Engineer: The target is an NADP-dependent oxidoreductase domain-containing protein from Pseudomonadota.

Target sequence: MAMSKKLWGIERFDLMQIHNLRDWQTHLETLNSMKAEGKIRYIGITTSHGRDHDELYQALSTHPFDFVQMSYNIRDRAVEEKLLPLARDRGIAVIINRPFARGDLFRLVKEKPLPDWVDEFECNSWGQFFLKYIVSHPAVTCAIPATSKTHHMIDNMSAGFGKLPNKETRKEMEKTFDQLSQG

Starting minibinder sequence: MKPKIPRHIFNLVIPRRPNSAEVKRALLAMAFGVPPEEVDETELERLLKMVEVANRIYQEVAEELIEAGEDPTEEEVLRAARERAEELEKLL

Modelled complex:
């Protein structure tokens, strides 16, 4: 059994997360007891690699989780169908990981220029393009970027500043990325 | 009261859109160790500015390591950013 604390760096007093849906019904009983006793304030649940979406949906539908962590990016959009709307409707804070698909997204757009219209949301790099797509979704609370490229580390933080794309622009971003990734 | 930057927010990207204020309050209250009911709109703005400071420290550290000829991992940048924040907190 693993309840991961590393993504948040918060150890033992505010948030406990059930890692990758492992034994979540049993762990939830323990966490609810701890919350009732005042030992923790928030309960969260995570999944990885875009797996087990139906089980996560069931968990979020039937229990009052405070936080959910999942993978989401412009290529891997399946969570938009049911999970993100449910989290928004239930007031669950959504934490996104793997915003670049472990770097795969940069390979798909390698050496391709950004469209001129990305200036409308103050976007200066593909890393900012990918991150602004994610954090502009109304259900998303924050993203945790990770990359092996050092210059991307600098670019990633710039996505936290400035304008975000609106709903119509997000559709154009999807169209552009899908076309570029085919060719 | 002197500001203190939590050690886990340096690489978080938090959008500043209004339609997520309630869950954003919960996230920031947790990150800063304060009750969410104590985070009004003025405090929310202050906490978001502190996240911005943390993100800028992360950028500065990454840039310094790259300019020094390093090829840092994200964990190395995070560690250095936390150390920089501790140094700044001693000065405040």
């Amino acid at each position: 059994m693993a309840m991961s604390k590393k993504l948040w760096g918060i150890e033992r007093f505010d948030l406990m997360q059930i890692h990758n849906l492992r034994d979540w019904q049993t762990h939830l009983e323990t966490l609810n007891s701890m919350k009732a006793e005042g030992k923790i304030r928030y309960i969260g649940i995570t999944t990885s690699h875009g797996r087990d979406h139906d089980e996560l949906y069931q968990a979020l539908s039937t229990h009052p989780f405070d936080f959910v962590q999942m993978s989401y990016n412009i290529r891997d959009r399946a969570v938009e169908e049911k999970l993100l709307p449910l989290a928004r409707d239930r007031g669950i804070a959504v934490i996104i990981n793997r915003p670049f698909a472990r770097g795969d997204l940069f390979r798909l757009v390698k050496e391709k220029p950004l469209p001129d219209w990305v200036d409308e949301f103050e976007c200066n790099s593909w890393g900012q393009f990918f991150l602004k797509y994610i954090v502009s979704h109304p259900a998303v609370t924050c993203a945790i970027p990770a990359t092996s490229k050092t210059h991307h580390m600098i670019d990633n933080m710039s996505a936290g500043f400035g304008k975000l794309p609106n709903k119509e622009t997000r559709k154009e971003m999807e169209k552009t990325f899908d076309q570029l990734s085919q060719g | 009261m002197k500001p203190k930057i939590p050690r886990h927010i340096f690489n978080l990207v938090i959008p500043r859109r209004p339609n997520s204020a309630e869950v954003k309050r919960a996230l920031l209250a947790m990150a800063f160790g304060v009750p969410p009911e104590e985070v009004d709109e003025t405090e929310l703005e202050r906490l978001l500015k502190m996240v911005e400071v943390a993100n800028r420290i992360y950028q500065e550290v990454a840039e310094e390591l790259i300019e020094a000829g390093e090829d840092p991992t994200e964990e190395e940048v995070l560690r250095a950013a936390r150390e920089r924040a501790e140094e700044l907190e001693k000065l405040l």

Analyst: Every structure and binding outcome here is predicted rather than measured.

Engineer: The first trial makes p.Pro35Ser and p.Tyr58Ala in the binder. Loop residue Pro35 grazes target Arg41, and Tyr58 in helix 3 rests against target Met153 and Met157. Is the variant predicted to bind less or more avidly than the parent sequence?

Analyst: About equally avidly, so the parent sequence stays. Ser35 still grazes target Arg41, and Ala58 only brushes target Met157. New contacts elsewhere, including binder Leu78 against target Met153, may offset the missing ring.

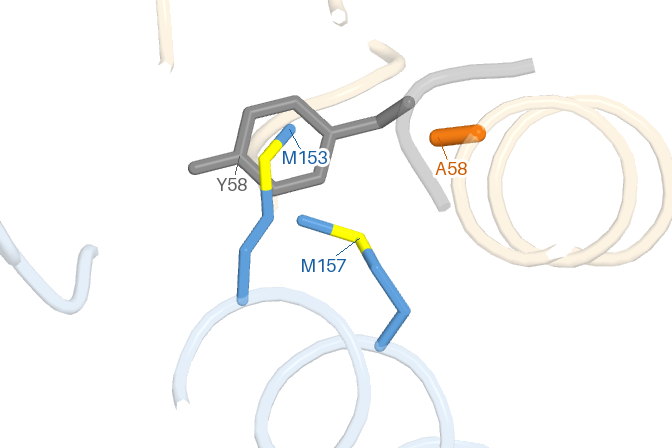
The p.Tyr58Ala edit beside target Met153 and Met157, with the old side chain gray, the new one orange and target residues blue. Each close-up shows one of several predicted models, with close polar atoms joined by dashes; the description keeps to bonds found in a majority of the models.

Engineer: Consider p.Asn11Gly with p.Glu37Gln. Asn11 in helix 1 lies against target Met157, while loop residue Glu37 has no lasting contact. Does the pair raise, lower or preserve predicted binding?

Analyst: It lowers it sharply, leaving no reliable placement on the target. Glycine may loosen the end of helix 1, though neither edit is tested alone.

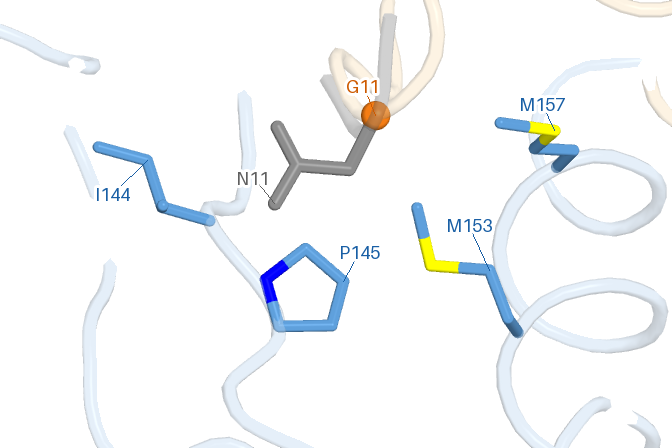
The p.Asn11Gly edit with target Ile144, Pro145, Met153 and Met157.

Engineer: Loop residue Val13 shares a backbone hydrogen bond with target Ala143 and touches target Pro145 and Ala159. Glu63 in helix 3 meets target Ile154. True or false: p.Val13Pro with p.Glu63Arg would outperform the parent sequence in predicted binding.

Analyst: False, it would badly underperform, and its position is uncertain. Proline lacks an amide hydrogen and restricts the backbone, so it could disrupt the pairing with target Ala143. The charge reversal may also contribute.

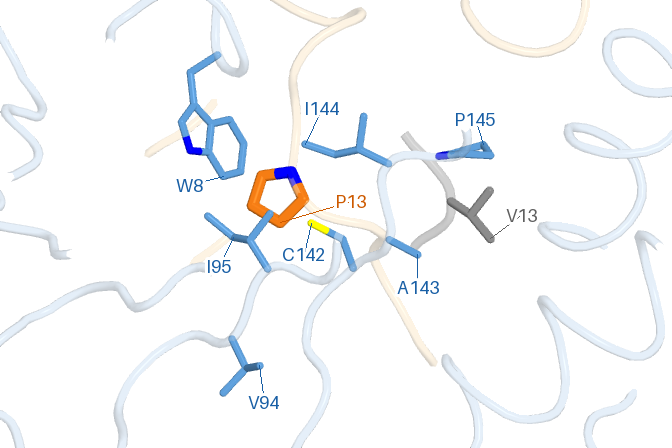
The p.Val13Pro edit laid onto the parent sequence's pose, with target Ala143, Ile144 and Pro145.

Engineer: In the same loop, Pro15 touches target Val135, and Arg17 hydrogen-bonds to the target backbone at Val135, His137 and Val140. With p.Pro15Phe and p.Arg17Glu, is binding expected to be less or more avid?

Analyst: Less avid, with no dependable bound arrangement. Glutamate cannot donate hydrogen bonds to carbonyls as arginine does, and removing proline may relax the loop. Either could matter.

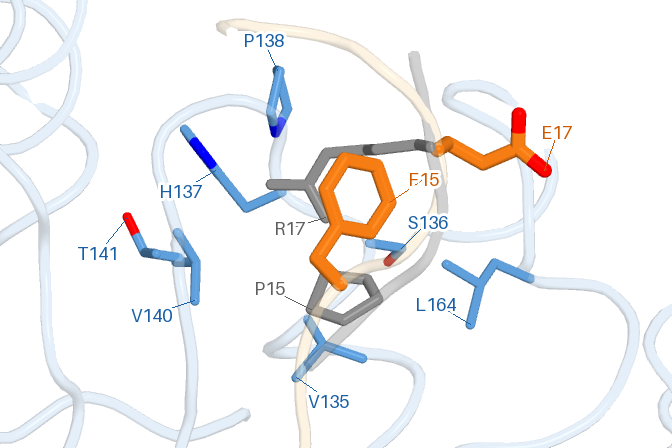
The p.Pro15Phe and p.Arg17Glu edits with target Val135, His137 and Val140.

Engineer: Consider p.Ile14Gln with p.Glu52Tyr. Loop residue Ile14 skims target Thr141, Cys142 and Gly160, and Glu52 in helix 3 leans on target Phe161. Does modelled binding rise, fall or hold?

Analyst: It falls steeply, and the binder cannot be placed with confidence. A polar group at position 14 may suit this largely nonpolar stretch poorly, but the contacts do not settle the cause.

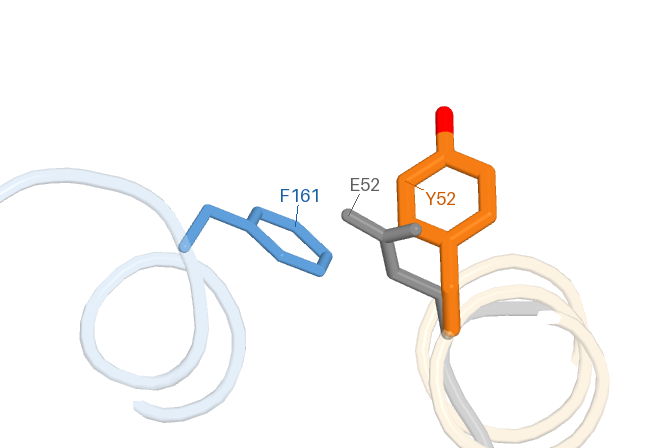
The p.Glu52Tyr edit laid onto the parent sequence's pose, beside target Phe161.

Engineer: Pro15 sits against target Val135, while Glu74 in helix 4 brushes target Pro145, Ala146, Thr147 and Met153. True or false: p.Pro15Phe with p.Glu74Trp is predicted to outperform the parent sequence.

Analyst: False, it would fall far short, with no trustworthy placement. Both variants carrying Phe15 lose, which hints that proline suits the loop, although each has a second substantial edit.

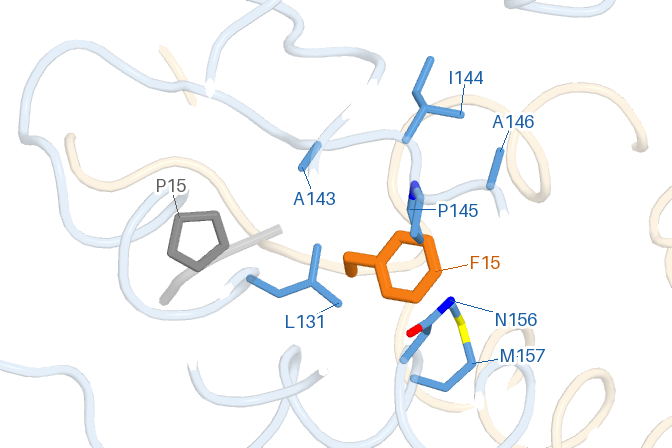
The p.Pro15Phe edit laid onto the parent sequence's pose, with target Leu131, Pro145 and Met157.

Engineer: His8 in helix 1 touches target Trp8 and Ile10 and hydrogen-bonds to that tryptophan's backbone. Leu27 in helix 2 nestles among target Trp8, Phe67, Thr141 and Cys142. Do p.His8Gln and p.Leu27Tyr make predicted binding less or more avid?

Analyst: Far less avid, and no clear binding mode emerges. Burying tyrosine's hydroxyl in a mostly hydrophobic patch could be costly, but Gln8 may share responsibility.

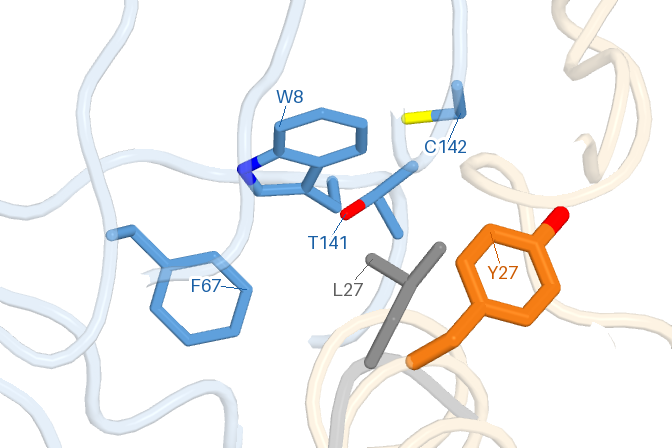
The p.Leu27Tyr edit with target Trp8, Phe67, Thr141 and Cys142.

Engineer: Consider p.His8Pro with p.Asn11Ile, changing the helix 1 residues that meet target Trp8, Ile10 and Met157. Do they raise, lower or preserve computed binding?

Analyst: They lower it greatly, leaving the interface unresolved. Proline may distort the helix, and branched isoleucine may fit poorly at its end.

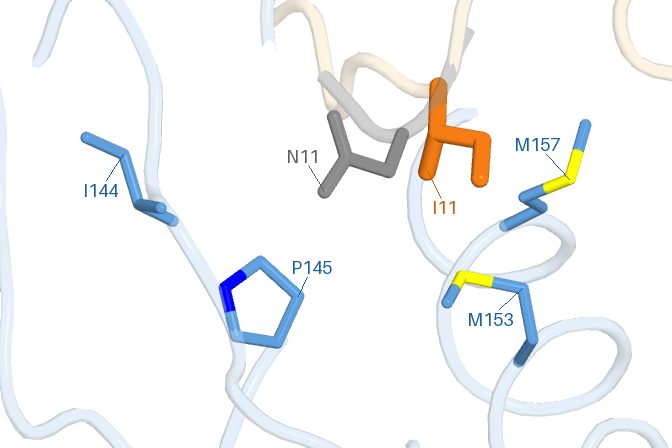
The p.Asn11Ile edit with target Ile144, Pro145, Met153 and Met157.

Engineer: In the binder's loops, Glu37 has no stable target partner and Thr73 only grazes target Met153. True or false: p.Glu37Ile with p.Thr73Val would beat the parent sequence in predicted binding.

Analyst: False, it would underperform, without a reliable docking position. Both edits replace polar side chains with hydrophobic ones, but the sparse contacts do not explain the loss.

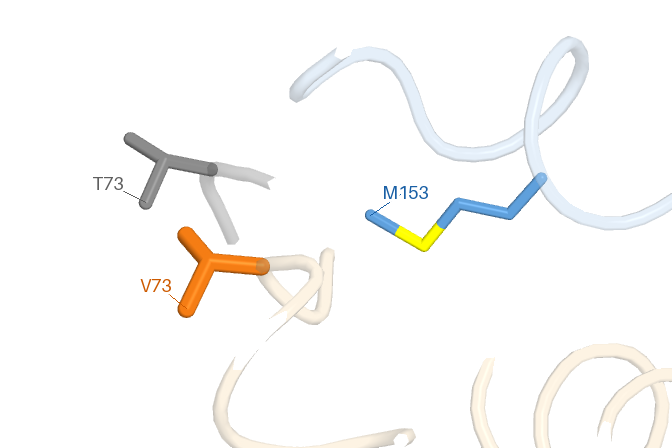
The p.Thr73Val edit beside target Met153.

Engineer: Next come p.His8Phe and p.Glu52Phe, where histidine meets target Trp8 and Ile10 and glutamate meets target Phe161. Is the variant expected to bind less or more avidly?

Analyst: Much less avidly, and its placement is doubtful. Both trials with an aromatic residue at binder position 52 fare badly, so a ring may be unwelcome there, though neither isolates it.

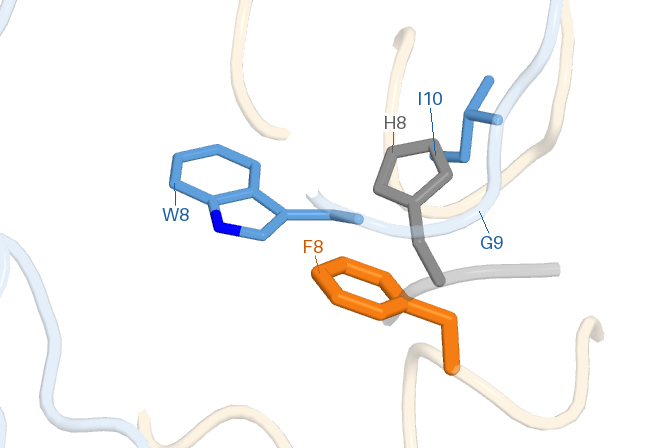
The p.His8Phe edit with target Trp8, Gly9 and Ile10.

Engineer: Consider p.Val13Tyr with p.Asp71Ala. Val13 pairs with target Ala143 and touches target Pro145 and Ala159, while loop residue Asp71 skims target Thr150. Is predicted binding raised, lowered or preserved?

Analyst: Lowered, with no convincing bound structure. Tyrosine may be too large for the space beside the paired backbones, and losing Asp71 could also count.

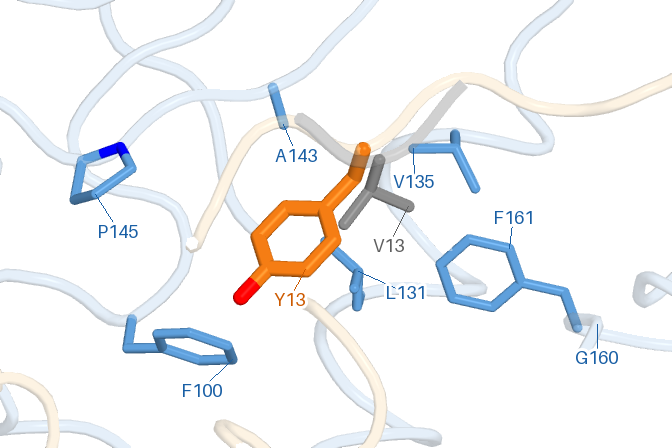
The p.Val13Tyr edit with target Leu131, Val135, Ala143 and Pro145.

Engineer: Loop residue Leu12 lies against target Trp8 and Ile144, next to Val13 on target Ala143, Pro145 and Ala159. True or false: p.Leu12Met with p.Val13Ile would outperform the parent sequence in modelled binding.

Analyst: True, by a wide margin, and this becomes the parent sequence. Met12 contacts target Trp8 and Cys142. Ile13 keeps the backbone bond and meets target Leu131, Pro145 and Met157. Flexible methionine and slightly larger isoleucine probably fit this hydrophobic surface more closely, with the credit belonging to the pair.

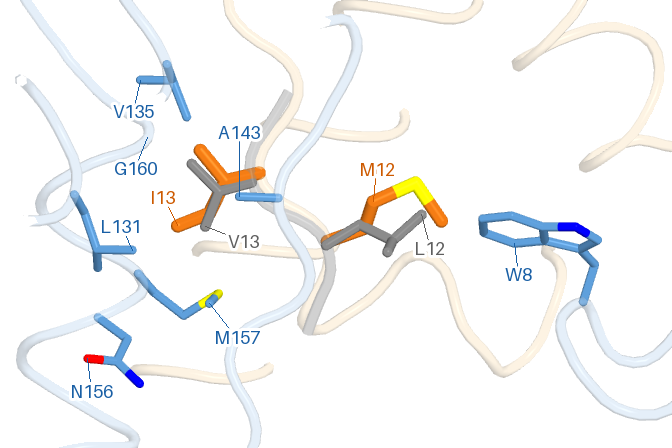
The p.Leu12Met and p.Val13Ile edits with target Trp8, Leu131, Ala143 and Met157.

Engineer: Leu27 still touches target Trp8, Phe67, Thr141 and Cys142, and Asp71 now hydrogen-bonds to target Thr150. With p.Leu27Val and p.Asp71Glu, is predicted binding less or more avid?

Analyst: Less avid. Val27 no longer reaches target Cys142, and Glu71 loses the hydrogen bond. An underfilled patch, the lost bond or both may outweigh a bond gained between binder Arg17 and the backbone of target His137.

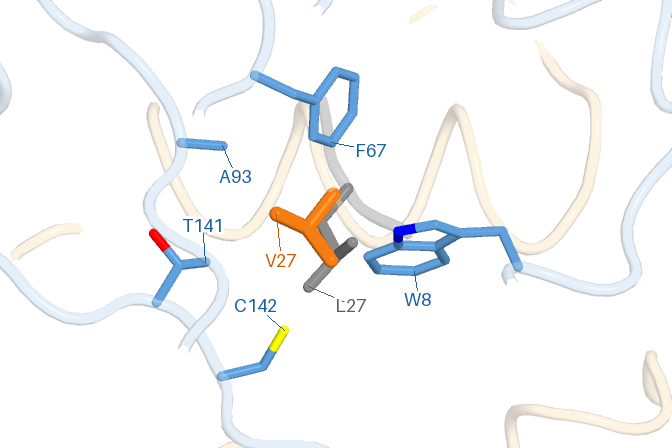
The p.Leu27Val edit with target Trp8, Phe67, Thr141 and Cys142.

Engineer: Consider p.Phe10Ala with p.Val34Thr. Phe10 in helix 1 brushes target Met157, and loop residue Val34 brushes target Arg41 and Tyr42. Does expected binding rise, fall or hold?

Analyst: It falls a long way. Light contacts with target Met157 and Arg41 persist, but the binder shifts and its His8 no longer rests on target Trp8. The replaced residues may support the binder's own shape, since their direct contacts explain little.

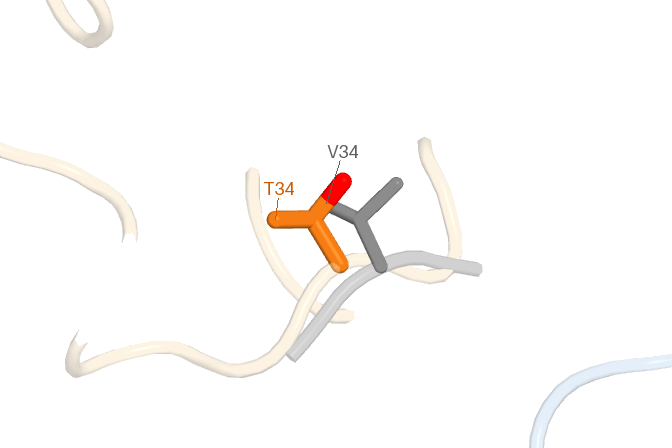
The p.Val34Thr edit, with no target residue near enough to draw.

Engineer: Ile13 bonds to target Ala143 and touches target Leu131, Pro145 and Met157, while loop residue Asn19 grazes target Pro138. True or false: p.Ile13Val with p.Asn19Tyr is predicted to outperform the parent sequence.

Analyst: False, the two would roughly tie, so the parent sequence stays. Val13 resumes its original contacts, and Tyr19 skims target Thr141. Binder Arg17 gains hydrogen bonds to the target, while binder Gln59 and Asp71 lose theirs. The tie suggests that Met12 supplies much of the earlier gain, unless Tyr19 compensates for the reversion.

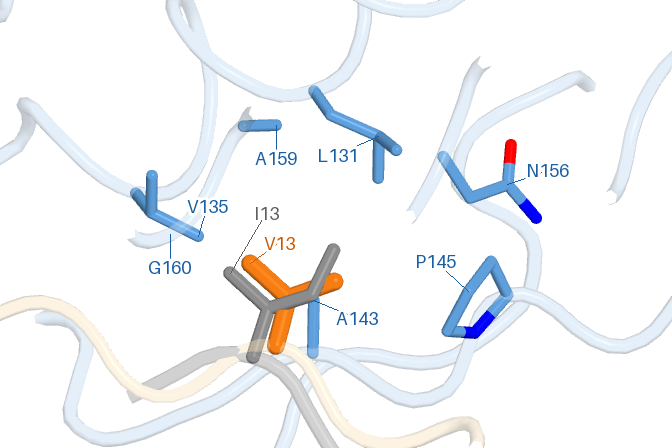
The p.Ile13Val edit with target Leu131, Ala143, Pro145 and Ala159.

Engineer: His8 rests on target Trp8, and Leu27 on target Trp8, Phe67, Thr141 and Cys142. With p.His8Gly and p.Leu27Phe, is the variant predicted to bind less or more avidly?

Analyst: More avidly, and both edits are kept. Gly8 only grazes target Trp8. Phe27 trades target Phe67 for target Ala93 and Ile95 while retaining the other contacts. Binder Met30 gains a backbone hydrogen bond to target Arg12, and binder Val23 leaves target Thr141. A larger nonpolar side chain plausibly fills the patch better, consistent with the losses involving small valine and hydroxyl-bearing tyrosine, but Gly8 may help too.

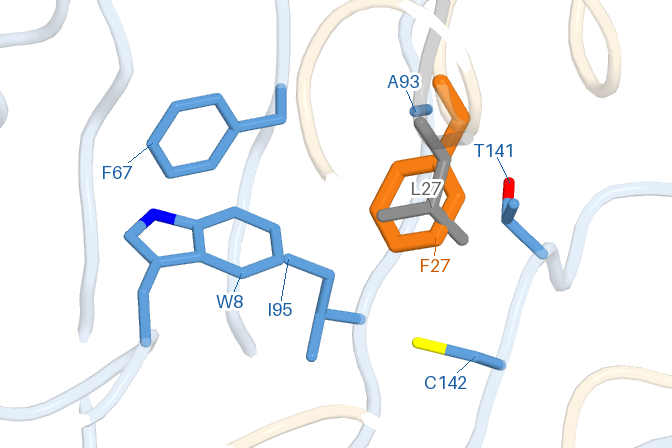
The p.Leu27Phe edit with target Trp8, Phe67, Ala93, Ile95, Thr141 and Cys142.

Engineer: Which design is best overall?

Analyst: The one carrying p.His8Gly, p.Leu12Met, p.Val13Ile and p.Leu27Phe. Its interface is confidently modelled, and its predicted binding is far better than the starting design's.

Final sequence: MKPKIPRGIFNMIIPRRPNSAEVKRAFLAMAFGVPPEEVDETELERLLKMVEVANRIYQEVAEELIEAGEDPTEEEVLRAARERAEELEKLL

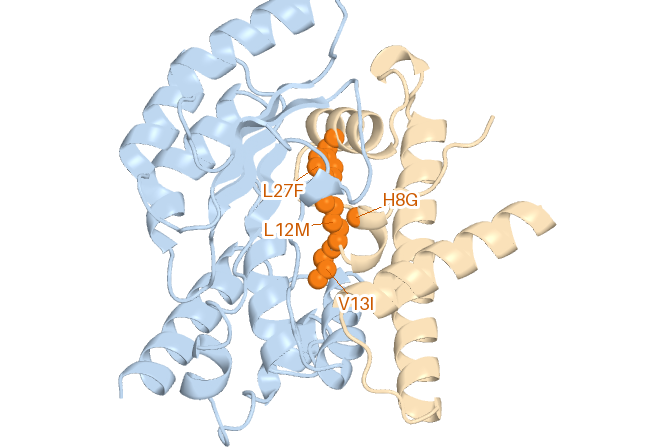
The whole final complex, with the target pale blue, the binder pale orange and side chains that differ from the start as orange spheres.

Engineer: What does this target want from a binder?

Analyst: The predictions favor a hydrophobic loop whose backbone pairs with target Ala143. That means methionine at binder position 12 against target Trp8, Cys142 and Ile144, isoleucine or valine at 13, and retained Ile14 and Pro15. In the final model, binder Asn19 adds hydrogen bonds to target Pro138 and Thr141.

On helix 2, they favor nonpolar bulk, with Phe27 against target Trp8, Ala93 and Ile95, and Met30 against target Leu15, Tyr42 and Phe67. On helix 3, Glu52, Asn55 and Arg56 flank target Phe161, while Gln59 hydrogen-bonds to target Ile154 and Ser158. The binder's His8 and Tyr58 side chains appear dispensable.

They disfavor variants with proline or tyrosine at binder position 13, valine or tyrosine at 27, aromatics at 15 or 52, or replacements for binder Phe10 and Asn11. Because the edits come in pairs, each of those cautions is an inference.